Mutational analysis of a minibinder against cobalt-precorrin-8 methylmutase

The binder covers a largely helical surface of cobalt-precorrin-8 methylmutase, where hydrophobic and acidic side chains lie close together, and extends onto a proline-rich stretch near the target's C terminus. It is an 80-residue minibinder that meets this surface with two helices. All structures, and all judgments of whether a mutation strengthens, weakens or preserves binding, are computed rather than measured.

Target sequence: MSPLSSSPPQPRAAVHPIEQESFAILRRRVDLSHLAPLTRAVVERVVHASADLSYVDDLVADEQSLRRGQEALVGGAPVVADVEMVAAGITSRRAVCRVREARACDGLTRSAAAVRLAYEQVGPGAVWVVGCAPTALFEILDLGVQPALVVGLPVGFVGAAESKLALRQSGLPAVSNTSEKGGSAVAAAALNALLYEAAAPEHPPRHGTSSPPDPPDPPDPLPEESP

Starting binder sequence: PTKAQIKLYIKQYKKKAKKKKEAIAILKARIAEQKAGPNPNEGFIKDLTRMAKRLRKNLIKTHKSLVAYIKKLIAVEKAE

Every mutation is in the binder. Each mutant is made from and compared with the parent, meaning the best design up to that point.

(1) Swap in Lys71Glu and the binder is predicted to end up weaker. Lys71, on helix 2, has no lasting contact with the target, yet the mutant cannot be placed on the target with confidence. The contacts do not explain this loss, and the starting design remains the parent.

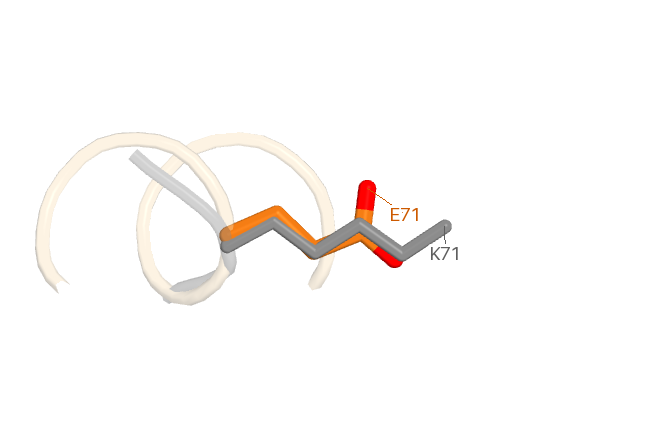
Lys71Glu overlaid on the parent's pose, with the old side chain gray and the new one orange; target residues, blue in close-ups, are too distant to appear here. Dashes in these pictures mark polar contacts in a single prediction; the description keeps to bonds found in a majority of the models.

(2) Should Lys19Thr be made, recognition of the target is expected to deteriorate. Lys19, on helix 1, only grazes target Gln169, and with threonine no reliable binding mode emerges. So marginal a contact offers little explanation for the result.

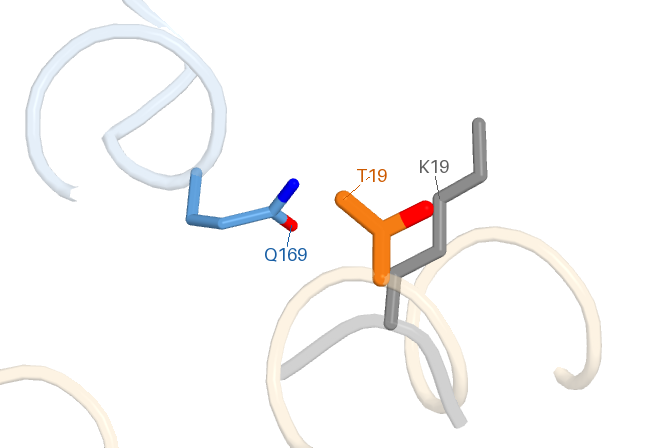
Lys19Thr overlaid on the parent's pose, with target Gln169.

(3) Computed against the parent, Leu48Asn is negative for binding. Leu48, on helix 2, rests against target Glu162, whereas the mutant's placement is uncertain. Asparagine is smaller and polar, and probably cannot supply the nonpolar surface that leucine offers to the aliphatic part of the glutamate.

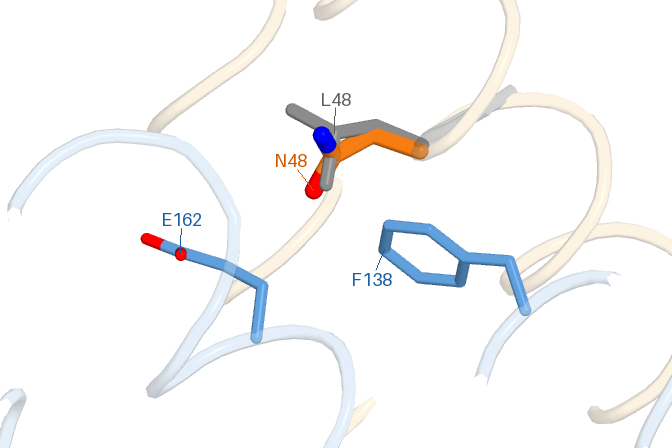
Leu48Asn overlaid on the parent's pose, with target Phe138 and Glu162.

(4) With Tyr13Glu swapped in, modelled binding ends up weaker. Tyr13, on helix 1, lies against target Pro218 and hydrogen-bonds to the backbone of Pro219; the mutant gives no dependable complex. Aromatic rings pair well with prolines, and glutamate presumably forfeits both that fit and the hydrogen-bond donor while bringing negative charge to an acidic segment.

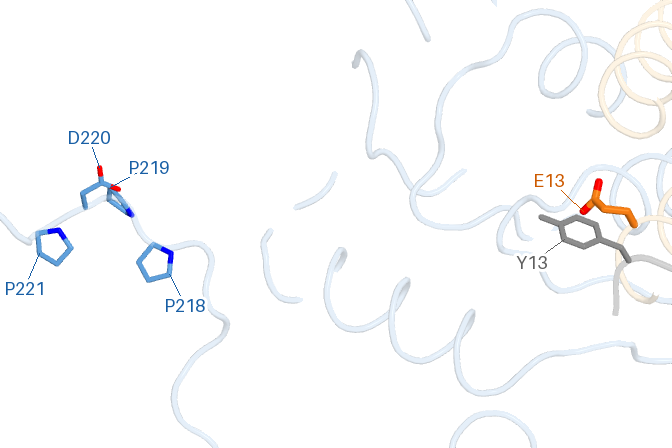
Tyr13Glu, with target Pro218, Pro219, Asp220 and Pro221.

(5) If Leu55Arg is made, predicted recognition worsens. Leu55, on helix 2, sits against target Gln169, but with arginine the binder has no well-defined position. A long, charged side chain may be hard to accommodate this close to the target's helix.

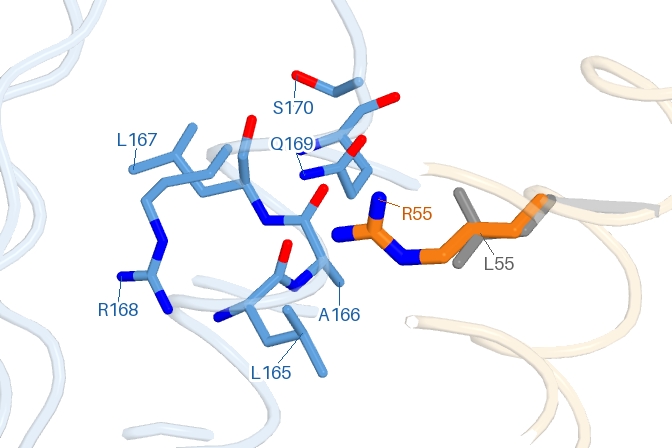
Leu55Arg overlaid on the parent's pose, with target Leu165 through Ser170.

(6) For Arg54Pro, the computed effect on binding is negative. Arg54, on helix 2, contacts target Leu141 and Asp142, forming both a salt bridge with Asp142 and a hydrogen bond to its backbone. The mutant's contacts cannot be assigned reliably. Proline can make neither polar interaction and tends to distort helices, so either effect could contribute.

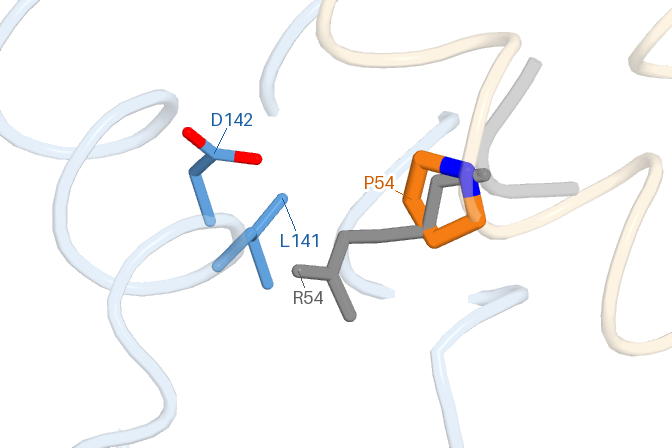
Arg54Pro overlaid on the parent's pose, with target Leu141 and Asp142.

(7) Introducing Arg50Phe yields a weaker predicted binder. Arg50, one helical turn from Arg54, also forms a salt bridge with target Asp142. The mutant finds no convincing arrangement on the target, suggesting that an aromatic ring cannot make up for the charge pair, even with target Phe138 nearby.

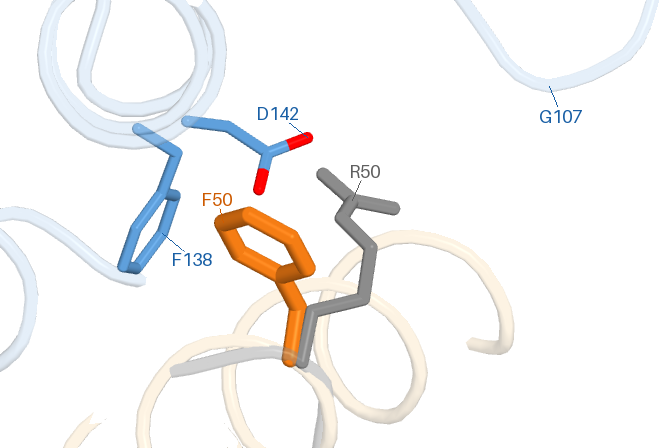
Arg50Phe overlaid on the parent's pose, with target Gly107, Phe138 and Asp142.

(8) Should Lys16Tyr be made, recognition is predicted to decline. Lys16, on helix 1, lies along target Asp217 and forms a salt bridge with it; with tyrosine, the bound geometry is uncertain. Charge pairing probably helps to hold the proline-rich stretch, and a neutral ring cannot provide it.

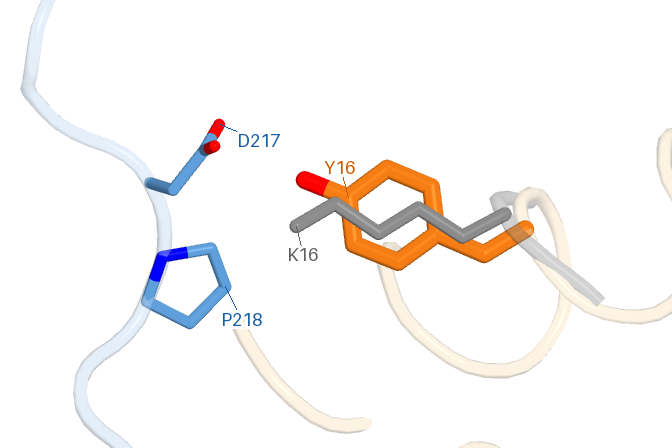
Lys16Tyr overlaid on the parent's pose, with target Asp217 and Pro218.

(9) Relative to the parent, Met51Gly is computed to be unfavorable for binding. Met51, on helix 2, reaches target Phe138, Leu141, Asp142 and Ala166, a mostly hydrophobic patch. No trustworthy complex is obtained for the mutant. Glycine removes the side chain entirely and makes the backbone more flexible, which may cost both packing and helix stability.

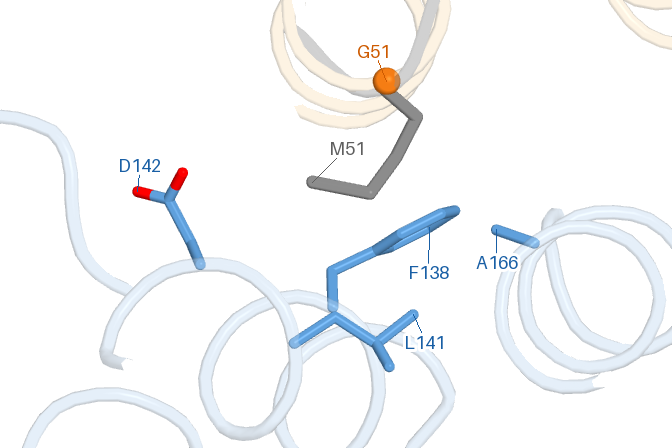
Met51Gly overlaid on the parent's pose, with target Phe138, Leu141, Asp142 and Ala166.

(10) Swap in Lys19Asp and the binder is predicted to end up stronger. Aspartate, like lysine, only brushes target Gln169, so direct contacts do not account for the gain. A negative charge may ease repulsion within the lysine-rich helix 1, a benefit that neutral threonine would not match. This mutant becomes the parent.

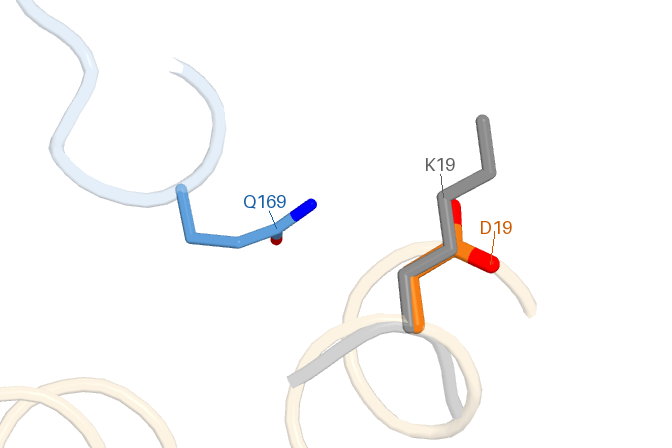
Lys19Asp, with target Gln169.

(11) If Leu55Val is made, recognition is expected to improve greatly. Valine keeps leucine's contact with target Gln169. Compared with the current parent, packing is also gained between binder Lys20 and target Gln169, binder Leu27 and target Leu165, and binder Arg54 and target Leu141. The shorter side chain may let both helices settle closer, consistent with the loss seen for the longer arginine. Leu55Val is carried forward alongside Lys19Asp.

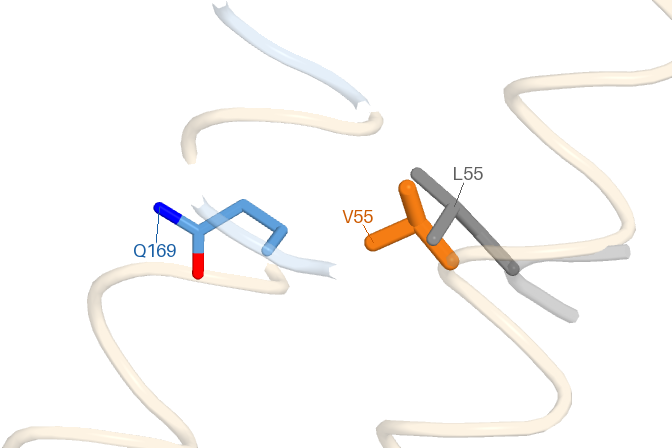
Leu55Val, with target Gln169.

(12) Computed against this new parent, Arg30Glu is strongly negative for binding. Arg30, on helix 1, leans on target Glu162 and forms a salt bridge with it, whereas the mutant cannot be positioned reliably. Reversing the charge most likely turns an attraction into a repulsion.

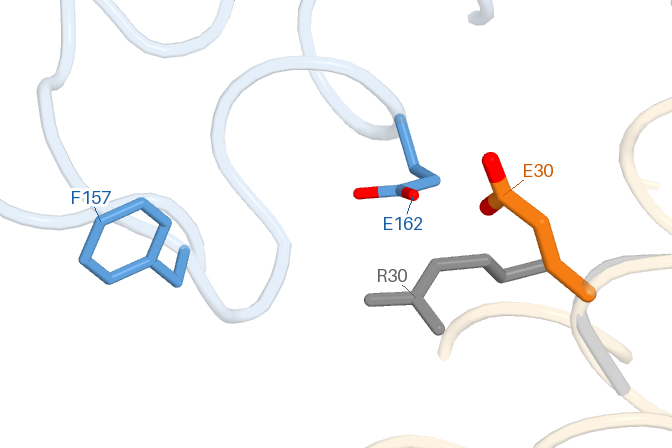
Arg30Glu overlaid on the parent's pose, with target Phe157 and Glu162.

(13) With Phe44His swapped in, modelled binding ends up far weaker. Phe44, on helix 2, covers target Val158, Gly159 and Glu162; histidine leaves the binding mode unresolved. Although aromatic, histidine is smaller and more polar, and is probably a poor match for the nonpolar valine and glycine surface.

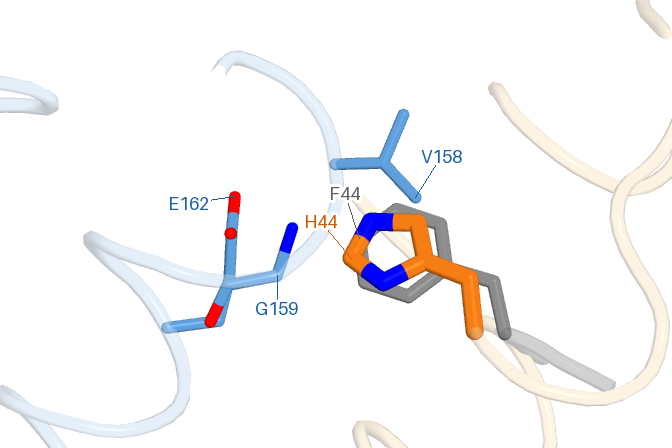
Phe44His overlaid on the parent's pose, with target Val158, Gly159 and Glu162.

(14) Should Met51Ala be made, predicted recognition improves by a wide margin. In this parent Met51 touches target Phe138, Leu141 and Ala166, and alanine retains only Phe138. Binder Arg50 now packs against target Asp142, and binder Asp47 comes near the same aspartate despite their like charges. These changes suggest that removing bulk lets helix 2 approach more closely. Unlike glycine, which was tried in an earlier parent, alanine keeps a methyl group for packing and favors a helix. Met51Ala joins the two retained mutations.

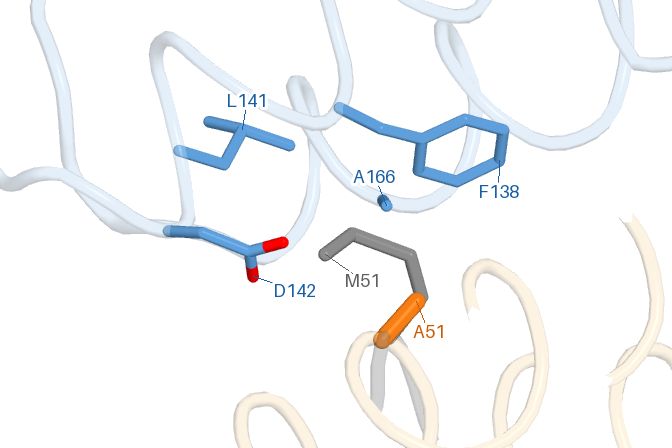
Met51Ala, with target Phe138, Leu141, Asp142 and Ala166.

(15) For Phe44Asn, the computed effect on binding is strongly negative. Asparagine makes no persistent contact in place of phenylalanine's packing against target Val158, Gly159 and Glu162, and the binder shifts. Binder Arg50 loses its salt bridge to target Asp142, binder Asp47 moves away from that residue, and binder Asn58 loses a hydrogen bond to the backbone of target Gln169. The ring therefore appears to anchor much of helix 2.

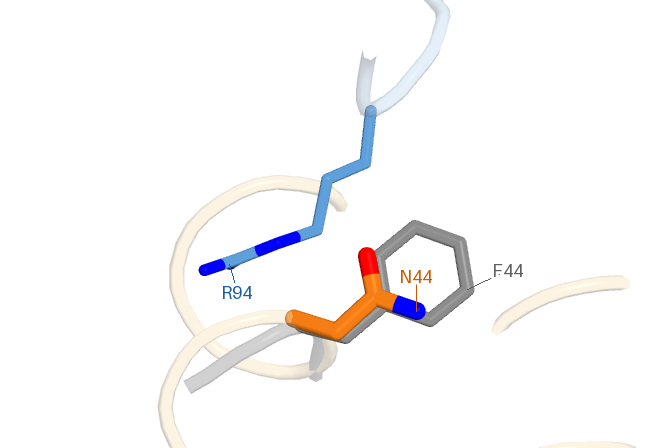
Phe44Asn, with the parent binder overlaid on the new pose and target Arg94 drawn.

(16) Swap in Asp19Glu and the mutant is predicted to bind much like the parent. Both side chains only skim target Gln169. Together with the lysine and threonine results, this suggests that negative charge matters more here than length. The parent keeps Asp19.

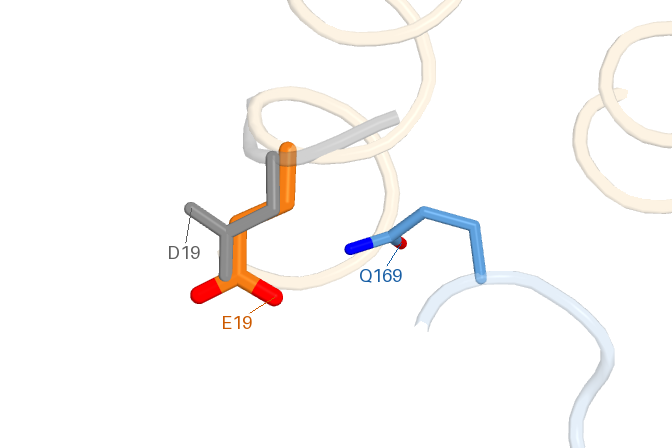
Asp19Glu, with target Gln169.

(17) If Phe44Tyr is made, recognition is expected to continue essentially unaltered. Tyrosine still covers target Val158 and Gly159, and a hydrogen bond to Glu162 replaces the packing against that residue. The six-membered ring, absent from histidine and asparagine, seems to be what counts, and the hydroxyl brings no evident net gain. The parent keeps Phe44.

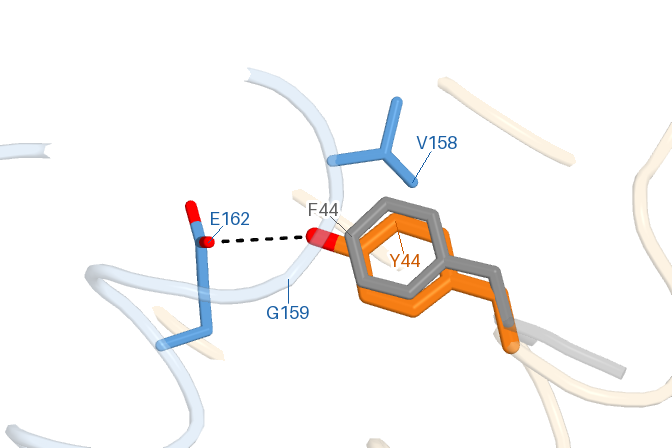
Phe44Tyr, with target Val158, Gly159 and Glu162.

The best design of the series is Lys19Asp/Met51Ala/Leu55Val. Its predicted binding is far better than that of the starting design, and its interface is modelled with confidence.

Final binder sequence: PTKAQIKLYIKQYKKKAKDKKEAIAILKARIAEQKAGPNPNEGFIKDLTRAAKRVRKNLIKTHKSLVAYIKKLIAVEKAE

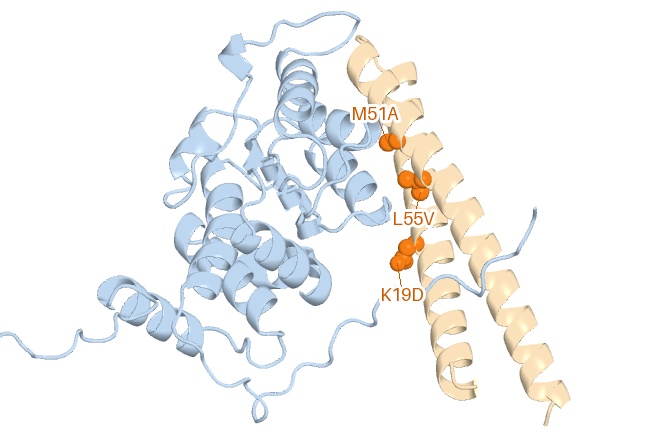
The final complex, with the target pale blue, the binder pale orange and the side chains of Lys19Asp/Met51Ala/Leu55Val as orange spheres.

Taken together, the predictions favor a binder that meets this target's acidic residues with positive charges: binder Lys16 at target Asp217, Arg30 at target Glu162, and Arg50 and Arg54 at target Asp142. They also favor phenylalanine or tyrosine at binder position 44 over target Val158 and Gly159, leucine at position 48 against target Glu162, and tyrosine at position 13 against the proline-rich stretch. Binder Tyr9 and Tyr69 contact that stretch too, but neither is varied here.

The largest predicted gains come from compact nonpolar side chains on helix 2, with alanine at position 51 facing target Phe138 and valine at position 55 facing target Gln169. An acidic residue is preferred at the peripheral position 19, and lysine over glutamate at position 71, although direct contacts explain neither preference. The predictions disfavor removing or reversing the salt-bridging charges, placing small polar residues at position 44 or 48, putting glutamate at 13 or arginine at 55, and introducing glycine or proline into the binding face of helix 2.